Designing a minibinder for a bacterial aspartyl protease

The surface this binder covers combines an exposed strand, whose backbone offers hydrogen bonds, with neighbouring loops and patches of hydrophobic side chains. It belongs to an aspartyl protease from a candidate division KSB1 bacterium.

Target sequence: MQKSDRIDGRFAYGGVLLVPVELNGFGLRFMVDTGAAVCAISRKALDQVVAEPTVQKVTIAPIGTELVTASTLRIDDFVVGGKMQKNMLVTIVDLPPGFQLDGLLGMNFLGKYRFTIEPDTATLILRNIPLKKTK

Starting binder, 71 residues: SPFFFNSPLFIAVEGDRVEFITAKGQREVPKEDLYEALRETLEELGFPEEDIEKIIEQAKEANLDEEALRV

The predicted pose of the binder on its target:
């Protein structure tokens, strides 16, 4: 396991793992959330990352049985530790005041890797999934 | 997630293509296949049939925004 596979984080808010994330070169703090299909960024943090954000598409997502409309955009460079994803789809959300976090690290990023959470060290590990030539 | 945005499915429209995003990956279909793909996706996610029907009904109402989605 390479040292660049390890991302030092911090548990907060009764058990959520916060990790540093870099979007287009800007350092942010994201909560690891395997229950989120798509990463999310707070509207406040987005203003820091993109001076003139343009909503690129409207996304519809079920919350329970109710469909809700969400705004999304593509982030050119989405970096966590030594791992980068280009052109990453991210939803724009309003997070409750009092939370010191900028977004949610969801499965459209995490699922690109074999990820591990080490709770005793508050560490996220992202390892490349071995490629197999398929028939 | 303790936040409201822990949806198991996102539907993104781009032109005449529709992308379905879940924890298992991404699926892209032509816009005319949206409701069939939505039903299949919700079934794969384990939604009860009655909840699927409510979601499909709402999606058809949201397709009243079909003109906004086509633009």
């Amino acid at each position: 396991m390479q040292k660049s596979d390890r991302i030092d984080g911090r548990f907060a808010y009764g058990g959520v793992l916060l990790v540093p994330v870099e979007l287009n070169g800007f350092g942010l703090r994201f909560m690891v959330d395997t229950g989120a299909a798509v990463c999310a960024i707070s509207r406040k943090a987005l203003d820091q990352v993109v001076a003139e954000p343009t909503v690129q598409k409207v996304t519809i997502a079920p919350i329970g049985t109710e469909l809700v409309t969400a705004s999304t955009l593509r982030i050119d460079d989405f970096v966590v530790g030594g791992k980068m994803q280009k052109n990453m789809l991210v939803t724009i959300v309003d997070l409750p005041p009092g939370f010191q976090l900028d977004g949610l690290l969801g499965m459209n990023f995490l699922g690109k890797y074999r990820f591990t959470i080490e709770p005793d060290t508050a560490t996220l590990i992202l390892r490349n999934i071995p490629l197999k030539k398929t028939k | 997630s303790p936040f409201f945005f822990n949806s198991p499915l996102f539907i993104a429209v781009e032109g005449d293509r529709v992308e379905f995003i879940t924890a298992k990956g991404q699926r892209e279909v032509p816009k005319e296949d949206l409701y069939e793909a939505l039903r299949e996706t919700l079934e794969e996610l384990g939604f009860p049939e009655e909840d699927i029907e409510k979601i499909i009904e709402q999606a058809k109402e949201a397709n009243l925004d079909e003109e906004a989605l086509r633009v």

All structures and binding outcomes here are computational predictions, and none has been measured. Each variant is built on the running best and compared with it, beginning with the starting binder. Mutations always refer to the binder.

1. Q: Can I order L9V, in the binder's first strand, without worrying about losing binding? A: No, predicted binding drops. Binder L9 packs against target P62, whereas the valine variant has no reliable pose. Valine is shorter and may not reach the proline ring as well.

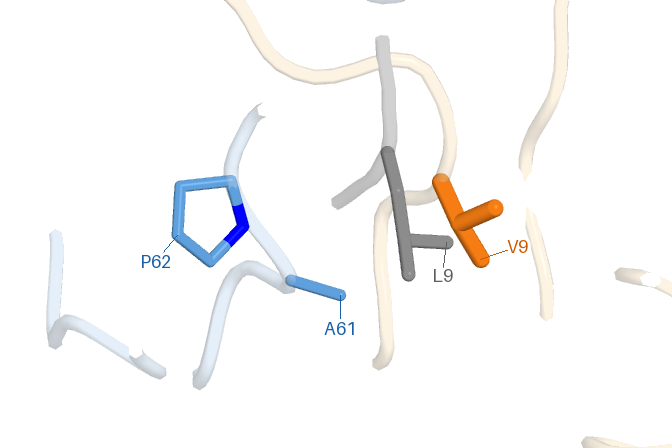
L9V beside target A61 and P62, with the old side chain gray, the new one orange and target residues blue. Here and below, any dashes link polar atoms that lie close in one sampled model; the text counts only contacts that most of the models share.

2. Q: Does I11L, in the same strand, compromise binding relative to the running best? A: Yes, the prediction is that it does. Binder I11 makes a backbone hydrogen bond with target I60, and with leucine the binder is no longer placed confidently. Leucine has the same backbone groups, so the difference may lie in isoleucine's branched shape, which favors an extended strand.

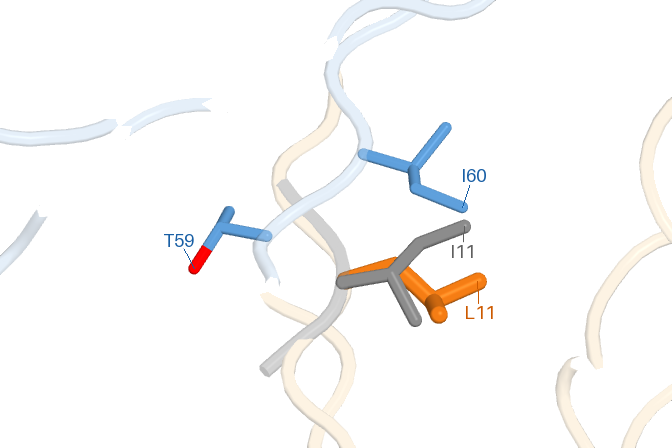
I11L with target T59 and I60.

3. Q: Does S1F, at the binder's N-terminus, leave binding intact? A: No, it impairs modelled binding. The serine only grazes target M31, D33 and L104, and the variant's pose is uncertain. A bulky ring may fit poorly there, though such light contacts say little about the cause.

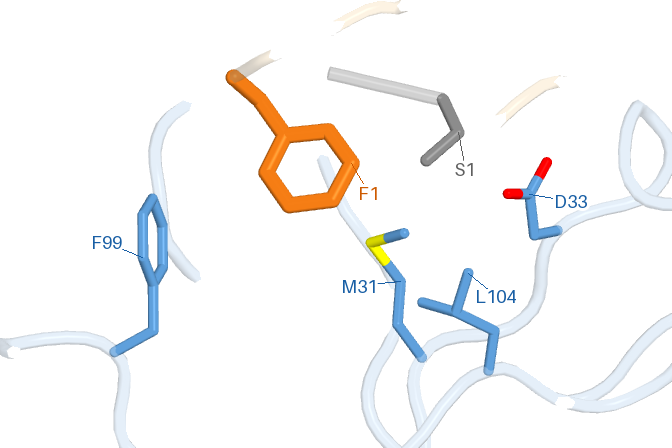
S1F, with the variant laid onto the earlier pose, near target M31, D33, F99 and L104.

4. Q: Is F3M, in the N-terminal loop, affinity-enhancing, affinity-reducing or affinity-neutral? A: About neutral, as predicted. Binder F3 rests on target L95 and L104, while the flexible methionine finds no lasting contact. Meanwhile binder N6 gains packing on target A36, and binder S7 a backbone hydrogen bond with target A37, which may offset the loss. The starting binder remains the running best.

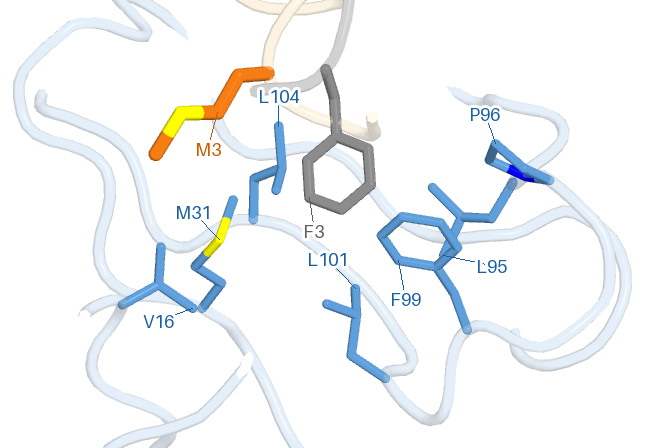
F3M among target L95, P96, F99, L101 and L104.

5. Q: Is the variant with F5L in that loop and A12L in the first strand worth synthesizing for tighter binding? A: Probably not, as predicted binding looks unchanged. Binder F5 packs on target V93, which the smaller leucine merely brushes. At binder position 12, leucine turns alanine's faint touch on target V58 into packing, and binder residues 7 to 9 also gain contacts. Gains and losses may cancel, and neither mutation is kept.

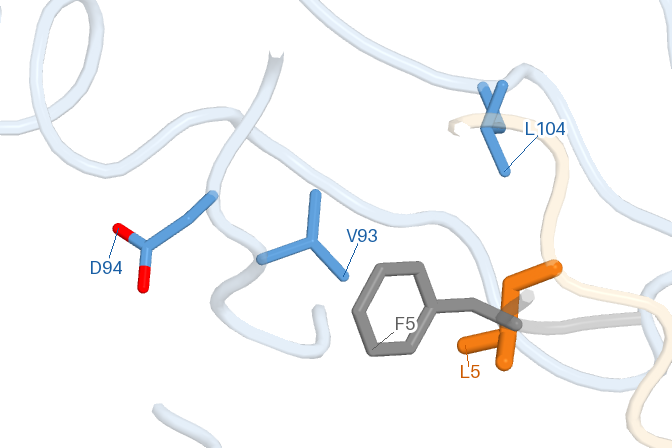
F5L near target V93, D94 and L104.

6. Q: How do I11D in the first strand and A59F in the second helix alter the way the binder recognises the target? A: Predicted recognition worsens. Originally binder I11 bonds to the backbone of target I60, and binder A59 just reaches target L67. The variant has no dependable pose. Aspartate is charged and a poor strand former, which fits the idea that position 11 prefers isoleucine's shape, but the added phenylalanine could also be responsible.

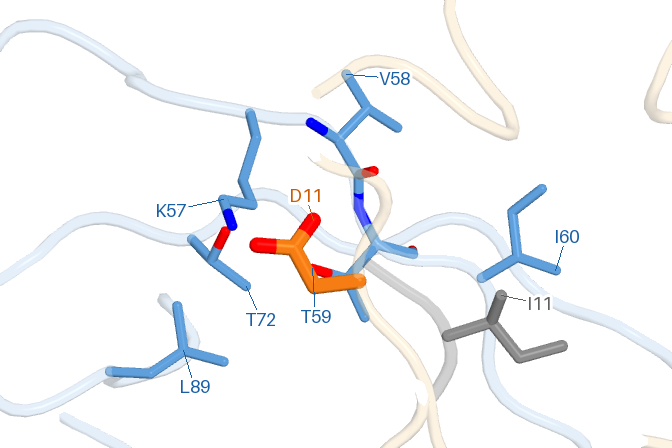
I11D, with the variant laid onto the earlier pose, beside target K57, V58, T59 and I60.

7. Q: Can I order the loop mutations S7L and F47T without risking binding? A: No, binding is expected to fall. Binder S7 hydrogen bonds to the backbone of target P62, while binder F47 lies lightly against target G64. No convincing pose emerges for the pair. Leucine is larger than serine and lacks its hydroxyl, a plausible cause that cannot be separated from F47T.

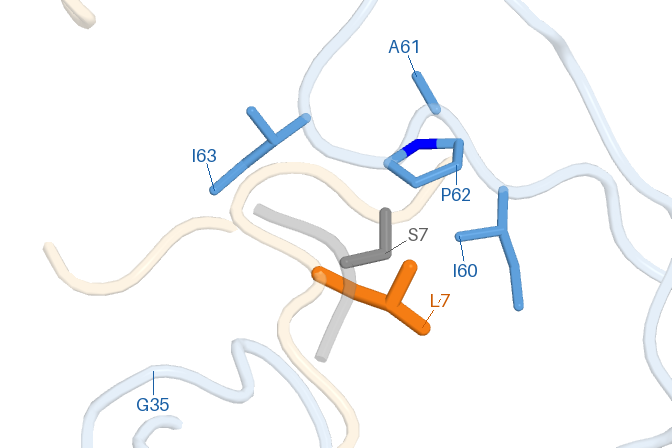
S7L with target G35, A61, P62 and I63.

8. Q: Do S1Y and P8W, both in the N-terminal loop, compromise binding? A: Yes, computed binding is weaker. Binder S1 skims target M31, D33 and L104, and binder P8 skims target P62. With both replaced, the pose becomes unreliable. The large rings may crowd the interface, or the loop may miss proline's rigidity.

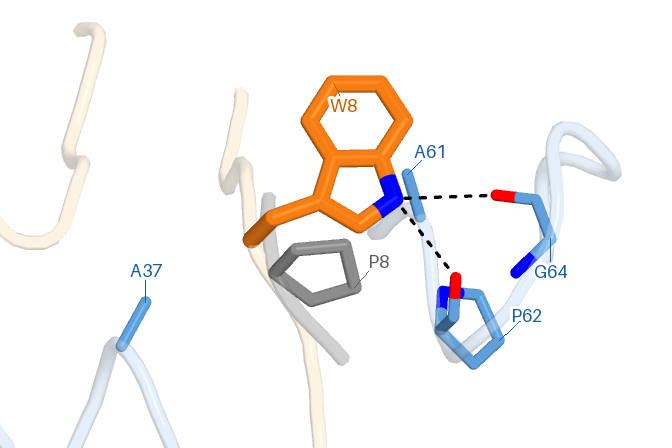
P8W near target A37, A61, P62 and G64.

9. Q: Does A62M, in the second helix, leave binding intact? A: Yes, and it improves predicted binding. The alanine has no stable target contact, but methionine packs on target I60 and L67. Its long, flexible, nonpolar chain probably covers hydrophobic surface that alanine cannot reach. Binder P2 also gains packing on target F99, and binder S7 a backbone bond to target A37. This variant becomes the running best.

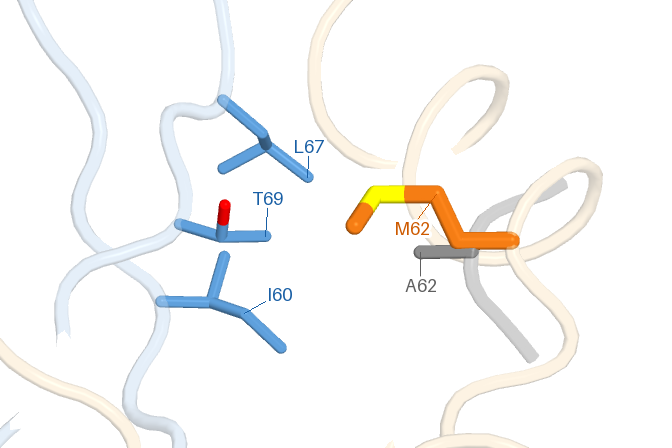
A62M with target I60, L67 and T69.

10. Q: Is the pair of loop mutations N6S and A23I affinity-enhancing, affinity-reducing or affinity-neutral? A: Affinity-enhancing, by prediction. Binder N6 packs on target G35 and bonds to the backbone of target A36, whereas serine hydrogen bonds to target D33, whose carboxylate suits a hydroxyl. Binder A23 packs only on target M107, and isoleucine extends that contact across target G35, A36 and A37. Binder A12 gains target K57, while binder P2 loses target F99. Either mutation could drive the improvement, and both are carried forward.

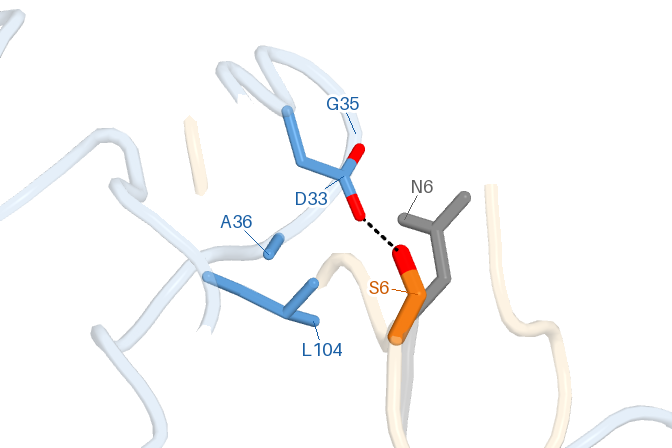
N6S with target D33, G35, A36 and L104.

11. Q: Is a variant with the loop mutations P2F, S6L and L69F worth synthesizing for tighter binding? A: No, it is predicted to bind worse. Binder F2 reaches target P96, where proline had no steady partner. Binder L6 gives up serine's bond to target D33 for packing and a backbone bond with target I63. Binder F69 only grazes target K57, where leucine packed on target V58 and I60. The pose shifts, and despite new contacts for binder F3 and F4, binder S7 and L9 lose target P62. The new contacts apparently do not repay the lost ones.

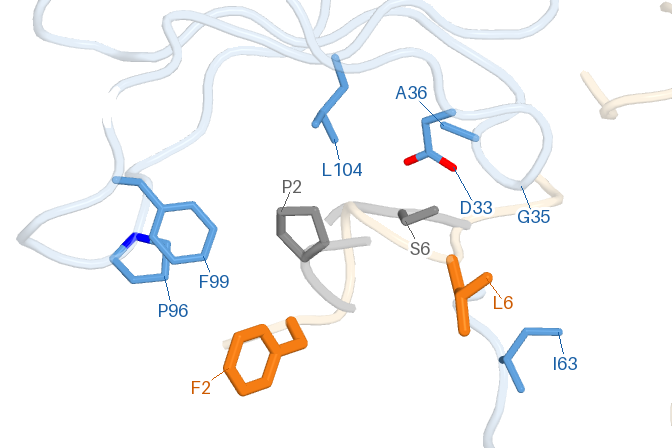
S6L and P2F with target D33, A36, I63, P96 and F99.

12. Q: How does L64I, in the loop after the second helix, alter recognition of the target? A: Modelled recognition is essentially unchanged. Isoleucine packs on target I60, which leucine only brushes. Swapping similar hydrophobic side chains seems to add little here, and the running best keeps its leucine.

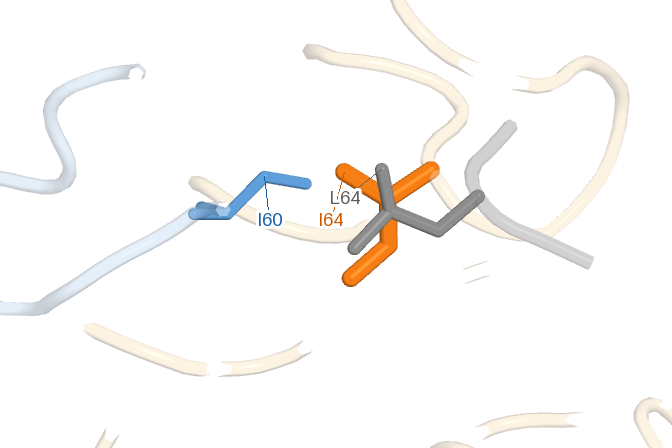
L64I next to target I60.

13. Q: Can I order P2V in the N-terminal loop with I55L in the second helix without worrying about losing binding? A: No, predicted binding drops sharply. Neither proline nor valine at binder position 2 holds a target contact, and both isoleucine and leucine at position 55 pack on target T65 and L67. The contacts do not explain this large loss.

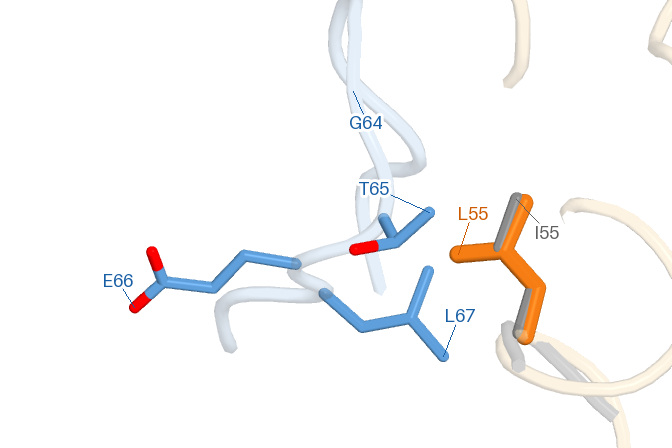
I55L, with the old binder laid onto the new pose, beside target G64, T65, E66 and L67.

14. Q: Does S7E, in the N-terminal loop, compromise binding? A: Yes, severely, according to the prediction. Binder S7 hydrogen bonds to the backbones of target A37 and P62, and with glutamate no trustworthy pose remains. Since the variant containing S7L also lost its pose, this site probably needs serine's small size or its hydroxyl.

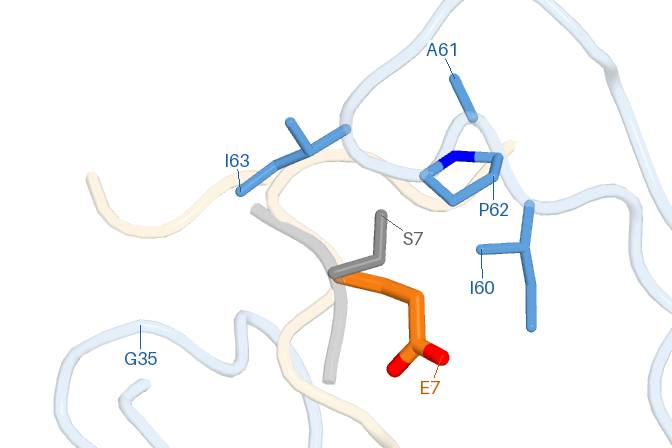
S7E with target G35, A61, P62 and I63.

15. Q: Do F4P in the N-terminal loop and F10A in the first strand leave binding intact? A: Yes, and computed binding improves. Binder position 4 touches target I63 lightly both before and after. Binder F10 packs on target V38, A61 and T91, while alanine only skims that area. Binder I55 gains packing on target P62, and binder E14 loses it on target K57. Less bulk may let the binder settle, or proline may stiffen the loop, but the contacts do not decide between these. Both mutations join the running best.

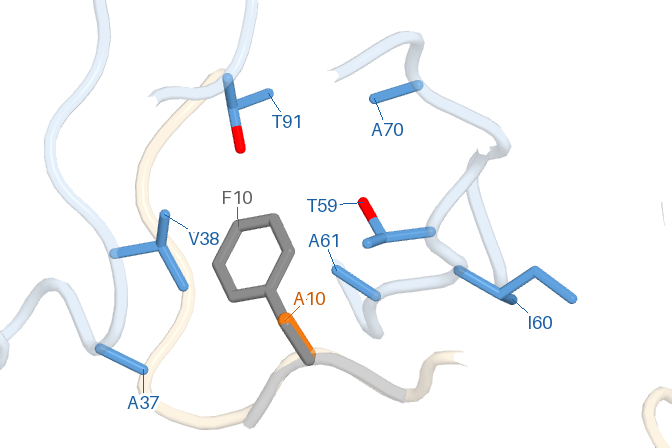
F10A among target A37, V38, A61 and T91.

16. Q: Are F5P in the N-terminal loop, A12M in the first strand and E57R in the second helix together affinity-enhancing, affinity-reducing or affinity-neutral? A: Predicted to be affinity-enhancing. Binder position 5 trades packing on target V93, L95 and L104 for target I63. Binder M12 keeps alanine's contact with target K57 and stretches to target T59 and L89. Binder position 57 has no steady target contact with either charge. Binder P4, S6 and I11 gain packing on target L95, A36 and I60 respectively, while binder E19 loses a salt bridge to target K57. A stiffer loop and methionine's reach may both help, though no mutation is tested alone. All three are kept.

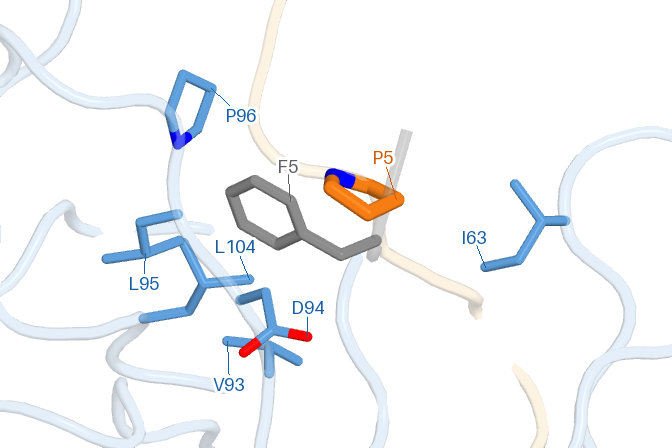
F5P with target I63, V93, L95 and L104.

Variant 16 is the best design overall. It carries F4P, F5P, N6S, F10A, A12M, A23I, E57R and A62M, has a confidently modelled interface, and is predicted to bind far better than the starting binder.

Final sequence: SPFPPSSPLAIMVEGDRVEFITIKGQREVPKEDLYEALRETLEELGFPEEDIEKIIRQAKEMNLDEEALRV

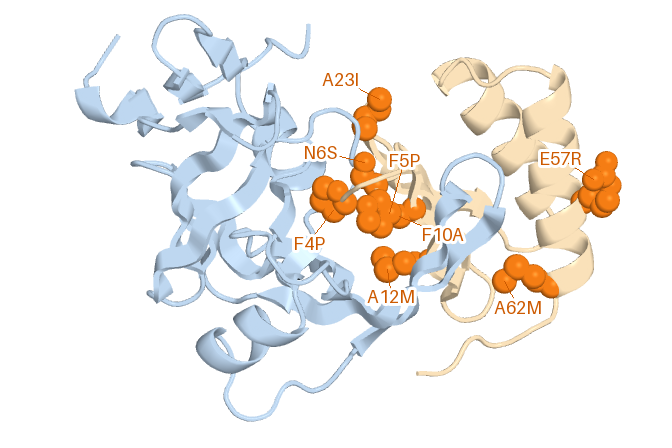
The whole final complex, with the target pale blue, the binder pale orange and side chains that differ from the start as orange spheres.

For this target, the predictions favor a binder anchored to exposed backbone. Keep serine at binder position 7, bonding to target A37 and P62, leucine at 9 against target P62, and isoleucine at 11 paired with target I60.

Around that anchor, they favor hydrophobic side chains with reach. Methionine at binder position 62, on target I60 and L67, is the only improvement shown by a single mutation. Binder I55 and L69 cover the same stretch of the target, and binder Q58 hydrogen bonds to its backbone. Support for isoleucine at 23, methionine at 12, serine at 6 facing target D33, prolines at 4 and 5 and alanine at 10 comes only from combinations.

The predictions argue against larger side chains at binder position 7, aromatic rings at position 1, and the pairing of P2V with I55L. They also caution against assuming that a conservative swap is safe in the first strand, where both L9V and I11L weaken modelled binding.